Researcher: A binder must pay for stripping water from polar groups while fitting closely against greasy ones, and this site offers both, spread over strands, loops and helices. The target is a LytTR family transcriptional regulator DNA-binding domain-containing protein from Paenibacillus.

The target sequence is: MHMVVLDRNGNPCVIQVRDVLLMMTMKHGPEFVTGEGSYRLPITAAQLLQAFESYGFEQVDRNVIANLNKAVSFDPMARKLYYDEEGANRGGLYATVSGANSYKVSHLIRESESEKQDYYAAAKSGESRGCCSWSEMSLPA

The starting design, a 77-residue minibinder, is: SSKIEEYYNLINEVNSFLDKIAKGKYSKKEAKRLFKGYKKKMLKAIKEIEKAPKSQELLEIKVQLLQQIEVLKEILA

Modeller: All the structures and binding outcomes here are computed, not measured. The starting design has no reliable predicted position on the target.

Researcher: What does E60R, a charge reversal in the binder's third helix, do?

Modeller: Predicted binding is reduced. Neither version docks convincingly, so the comparison is uncertain and no contact explains it. The starting sequence remains the working design.

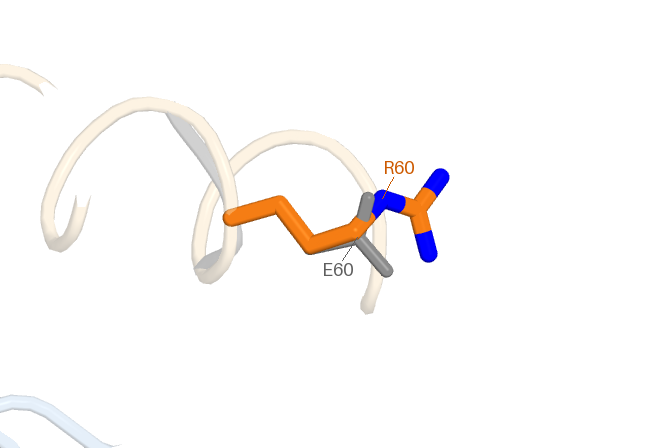
E60R with the old binder laid onto the new pose and no target residue near enough to draw; close-ups show old side chains gray, new ones orange and target residues blue. In every panel, a dashed line is a polar contact in that particular model; the text follows the consensus of the predictions, so the two can differ.

Researcher: And E70G, further along that helix?

Modeller: Predicted affinity increases greatly, and this becomes the working design. A credible pose appears, with Gly70 just brushing the target's loop residues Pro42 and Ile43. Glycine offers almost no surface, so I infer that removing a bulky, charged glutamate lets the helix approach this nonpolar loop.

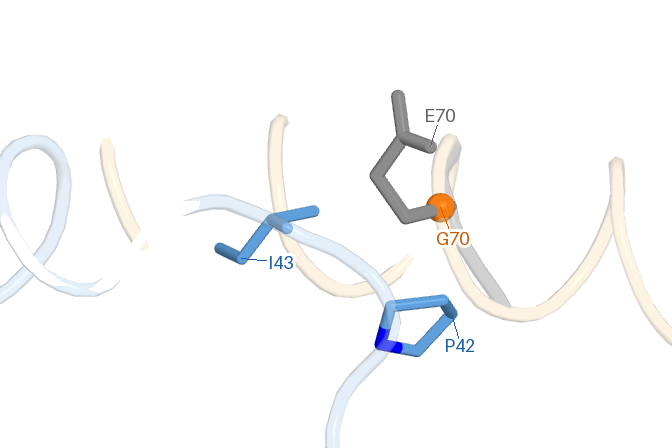
E70G near target Pro42 and Ile43, with the old binder laid onto the new pose.

Researcher: What about L59F, near the start of the same helix?

Modeller: The mutant is far less likely to bind, by the model. Leu59 rests against Gln50 and Ala51 on a target helix, and with phenylalanine the pose becomes unreliable. The ring may be hard to accommodate alongside the binder's present neighbouring residues. Leucine stays.

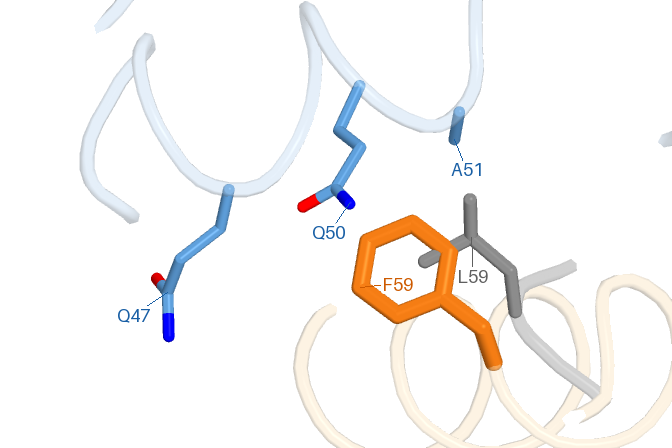
L59F beside target Gln47, Gln50 and Ala51.

Researcher: How does E60H fare?

Modeller: Predicted binding is sharply reduced, so Glu60 stays. The glutamate touches target Met1 and Tyr55 and hydrogen-bonds to the tyrosine. Histidine keeps Met1 but trades Tyr55 for contact with Ala51 and a bond to its backbone. The binder's Gln56 also loses its hydrogen bonds to target Ser54 and the Ala51 backbone, and its Gln64 leaves Met1. The new bond apparently cannot replace that network.

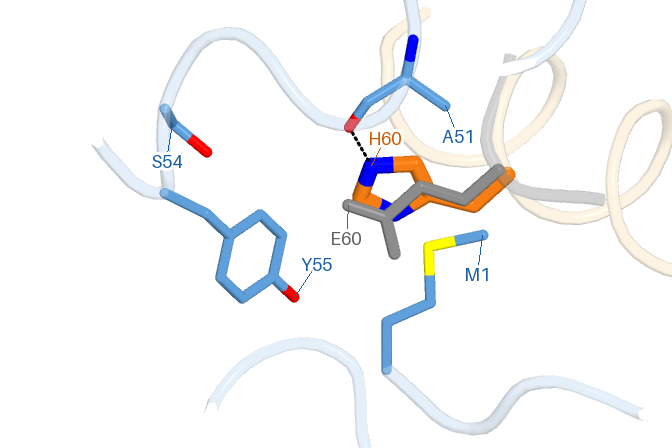
E60H among target Met1, Ala51, Ser54 and Tyr55.

Researcher: Suppose L59I, V63E and L66Y come together.

Modeller: Predicted affinity decreases steeply, and none is kept. The original residues line up along the target helix: Leu59 on Gln50 and Ala51, Val63 on Leu48 and Ala51, and Leu66 on Gln47. The mutant has no trustworthy pose, and this combination cannot tell us which mutation is responsible.

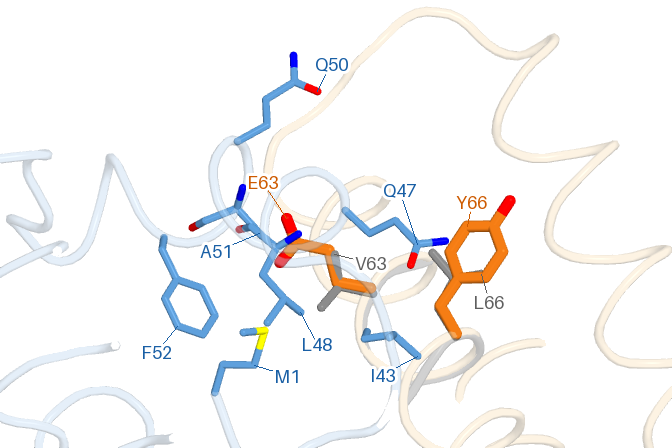
V63E and L66Y near target Gln47, Leu48 and Ala51, with the mutant laid onto the earlier pose.

Researcher: What happens with L59A?

Modeller: Predicted binding is much reduced. Alanine still reaches target Ala51 but not Gln50, and the binder's Glu60 no longer lies against target Tyr55. A methyl group seems too short to support this end of the interface, so the working design is unaltered.

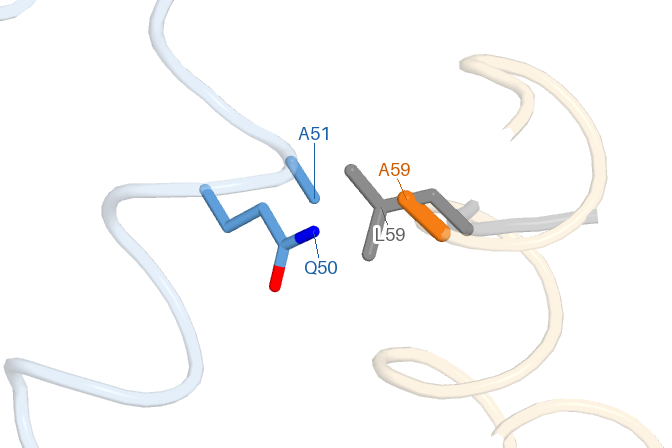
L59A facing target Gln50 and Ala51.

Researcher: And V63E by itself?

Modeller: By the model, it is much less likely to bind, and we keep valine. Val63 meets the target's nonpolar Leu48 and Ala51, whereas the glutamate mutant finds no dependable pose. Burying a carboxylate there would probably cost water without supplying a partner. This mutation could account for the triple mutant's result, though its companions are not thereby cleared.

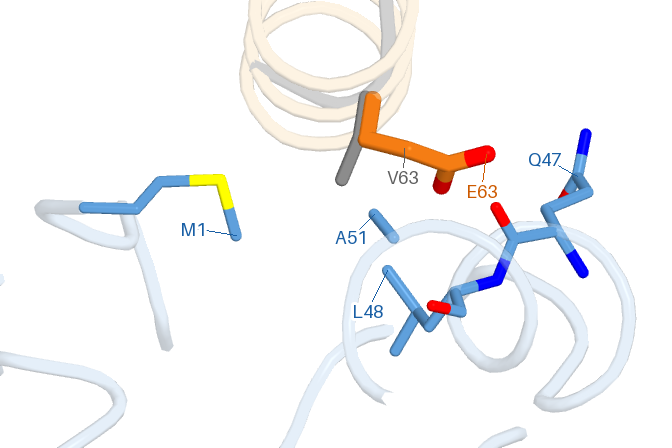
V63E near target Leu48 and Ala51, with the mutant laid onto the earlier pose.

Researcher: What does L18A do, over in the binder's first helix?

Modeller: Predicted affinity decreases markedly. Leu18 only grazes target Val4 and Pro12, yet with alanine the docking becomes uncertain. Such light contact hardly explains the loss; leucine may also brace the binder's helices against each other. It stays.

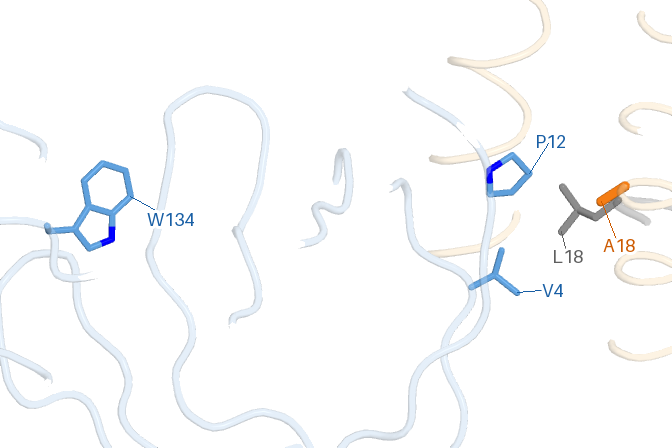
L18A with target Val4, Pro12 and Trp134.

Researcher: How about L59F, V63A and L66F together?

Modeller: Predicted binding is improved, and all three enter the working design. Phe59 covers target Gln50 and Ala51, and Phe66 lies on Gln47, as the leucines did. Ala63 only skims Gln47, Leu48 and Ala51, where valine pressed on the latter two. Elsewhere, binder Gln64 gains a hydrogen bond to the backbone of target His2, and binder Val71 reaches Pro12.

Since L59F alone lowers predicted affinity, its effect depends on its neighbours. Perhaps the smaller residue at 63 lets the helix settle with rings on either side, but no single mutation can take the credit.

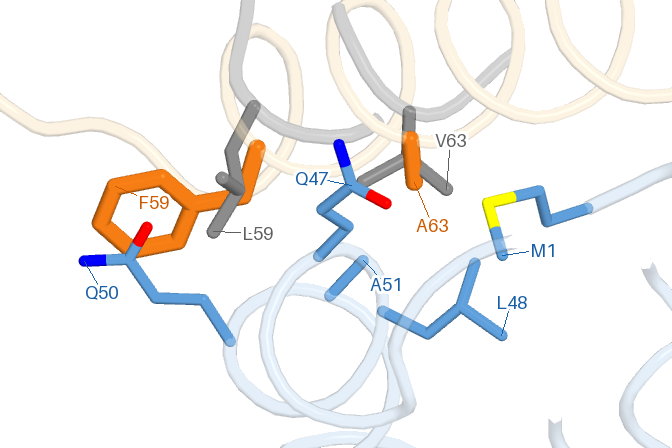
V63A and L59F against target Gln47, Leu48, Gln50 and Ala51.

Researcher: What does V71I do with its extra carbon?

Modeller: Predicted affinity decreases substantially. Val71 sits against Val4, Val5, Leu6 and Pro12 on the target's strands. Isoleucine keeps these and adds Leu41, while binder Gln64 loses its bond to the target backbone. The spot may already be full, with extra bulk nudging the helix aside. Valine is retained.

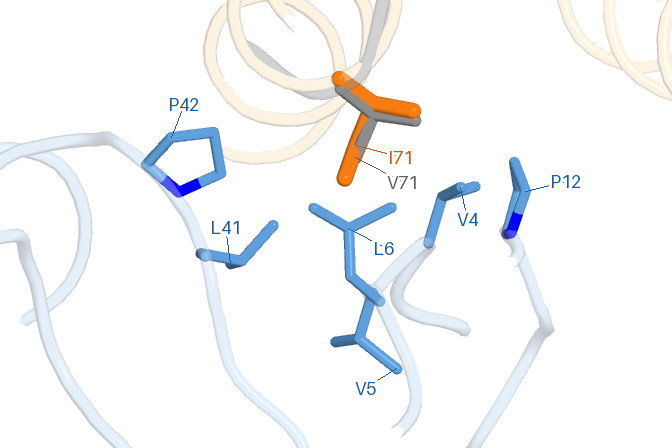
V71I among target Val4, Val5, Leu6, Pro12 and Leu41.

Researcher: And the combination F66M, Q68N and I75V?

Modeller: This mutant is less likely to bind, by the model, and is set aside. Each replacement keeps its predecessor's target partner: Met66 on Gln47, Asn68 lightly on Val4, and Val75 on Pro12. Binder Leu18 gains contact with Pro12 while Val71 loses it, and the Gln64 backbone bond disappears. Smaller side chains may fit more loosely, but their effects cannot be separated.

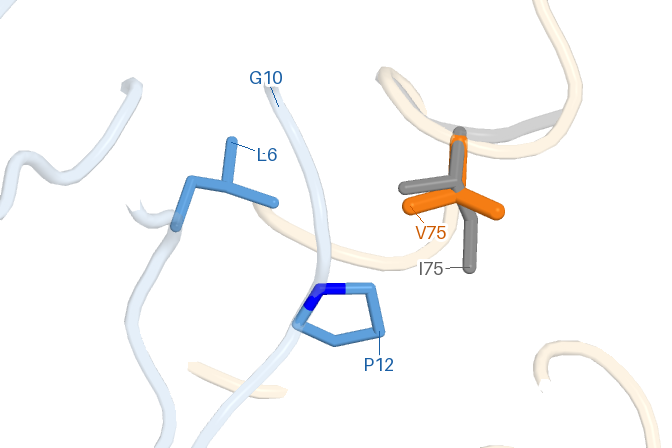
I75V near target Leu6, Gly10 and Pro12.

Researcher: What comes of F66K?

Modeller: Predicted binding is strongly reduced. Phe66 lies against target Gln47, and lysine leaves the binder without a clear pose. Leucine, phenylalanine and methionine all make that contact, suggesting that nonpolar surface suits it better than a charged tip. Phenylalanine stays.

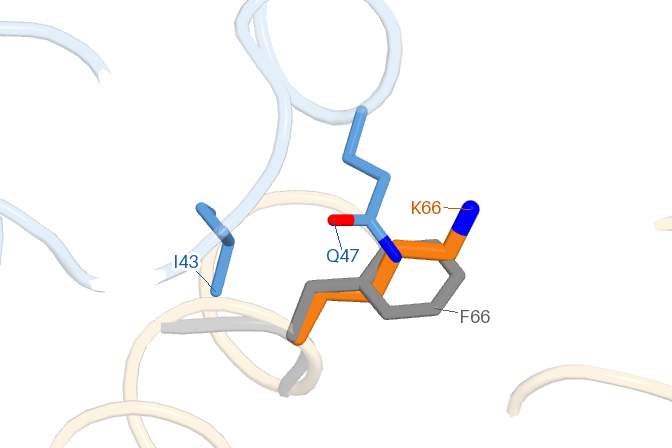
F66K near target Ile43 and Gln47, with the mutant laid onto the earlier pose.

Researcher: How does Q67W compare?

Modeller: There is a large decrease in predicted affinity, so it is not kept. Gln67 nestles among target Met3, Leu41 and Leu48 and hydrogen-bonds to the backbone of Val4. With tryptophan, no convincing pose remains. Although the surroundings are greasy, the indole is probably too large for them.

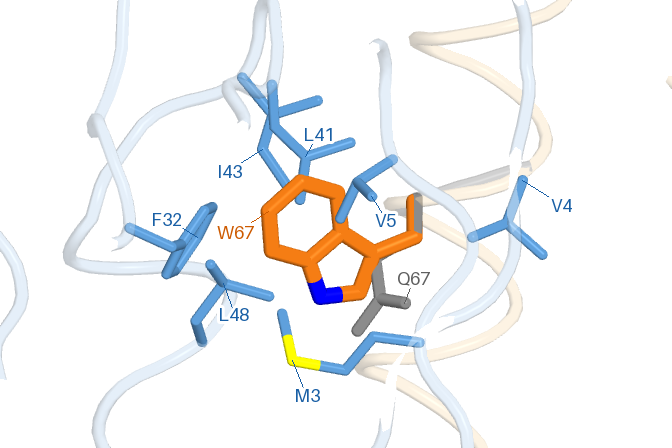
Q67W near target Met3, Val4, Leu41 and Leu48, with the mutant laid onto the earlier pose.

Researcher: And Q67V?

Modeller: Predicted binding is reduced, leaving the working design as it is. Valine keeps target Met3 and Leu41 but gives up Leu48 and the bond to Val4. Binder Leu18 settles onto Val4, while Val71 loses Pro12 and Gln64 loses its bond to His2. Valine branches close to the backbone, which may be awkward in a tightly seated helix.

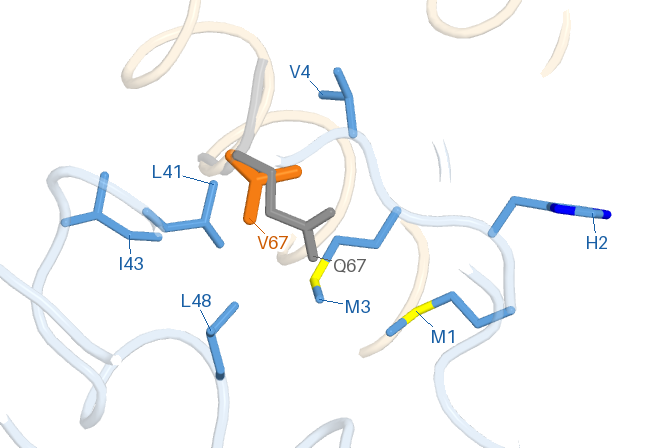
Q67V among target Met3, Val4, Leu41 and Leu48.

Researcher: What about Q67A?

Modeller: Predicted affinity increases, and Ala67 joins the working design. Like valine, it touches target Met3 and Leu41 and gives up Leu48 and the Val4 bond, and Gln64 again loses its bond to His2. Here, however, binder Val71 keeps Pro12, Leu18 engages both Val4 and Pro12, and Gln68 closes onto Val4. I infer that a small, helix-friendly residue permits a snugger fit worth more than those hydrogen bonds. Their loss alone therefore cannot explain valine's result.

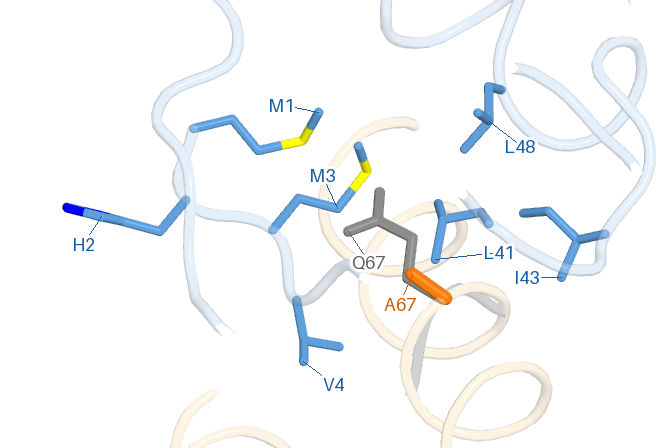
Q67A among target Met3, Val4, Leu41 and Leu48.

Researcher: What does I75M do, near the binder's C terminus?

Modeller: Predicted binding is essentially unchanged, and isoleucine stays. Either side chain rests on target Pro12. With methionine, binder Ala22 gains contact with that proline while Leu18 and Val71 lose it, so the rearrangement seems to even out.

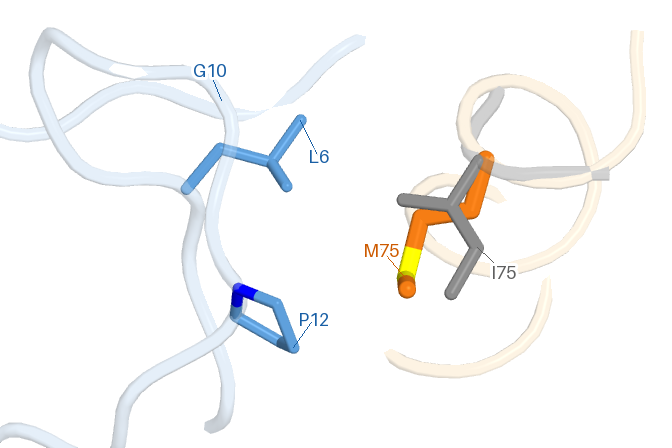
I75M near target Leu6, Gly10 and Pro12.

Researcher: Which design comes out best overall?

Modeller: The one carrying L59F, V63A, L66F, Q67A and E70G. It is far more likely to bind than the start, by the model, and its predicted interface is well defined.

Its sequence is: SSKIEEYYNLINEVNSFLDKIAKGKYSKKEAKRLFKGYKKKMLKAIKEIEKAPKSQELFEIKAQLFAQIGVLKEILA

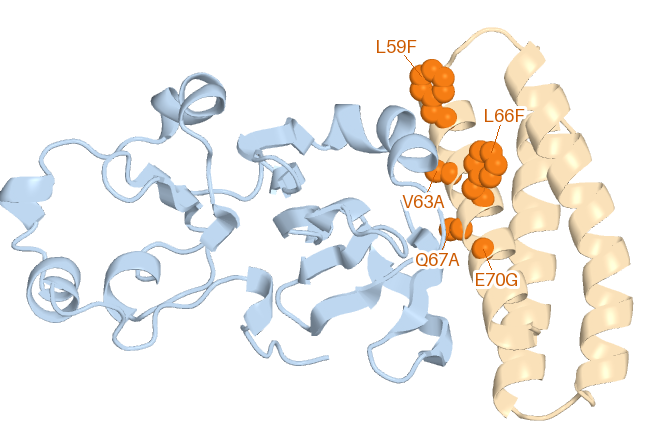
The whole final complex, with the target pale blue, the binder pale orange and side chains that differ from the start as orange spheres.

Researcher: So what does this target want from a binder?

Modeller: The predictions favor a helix with small residues where it approaches most closely: Ala63, Ala67 against target Met3 and Leu41, and Gly70 by the Pro42 loop. Larger nonpolar residues flank them. Binder Phe59 and Phe66, favored as a set with Ala63, cover Gln47, Gln50 and Ala51 on the target helix. Binder Val71, Leu18 and Ile75 gather on the strand patch around Val4 and Pro12, with methionine tolerated at 75.

Polar residues complete the modelled interface. Binder Gln56 hydrogen-bonds to target Ser54 and the Ala51 backbone, and Glu60 to Tyr55, while Gln64 and Gln68 lie along the target's N-terminal residues. Binder Glu74 forms a salt bridge with target Arg40, though no mutant tests its value.

The predictions disfavor glutamate at binder positions 63 and 70, lysine at 66, histidine at 60, tryptophan or valine at 67, isoleucine at 71, and alanine at 18 or 59. Overall, they favor a close fit of the whole helix over any single added contact.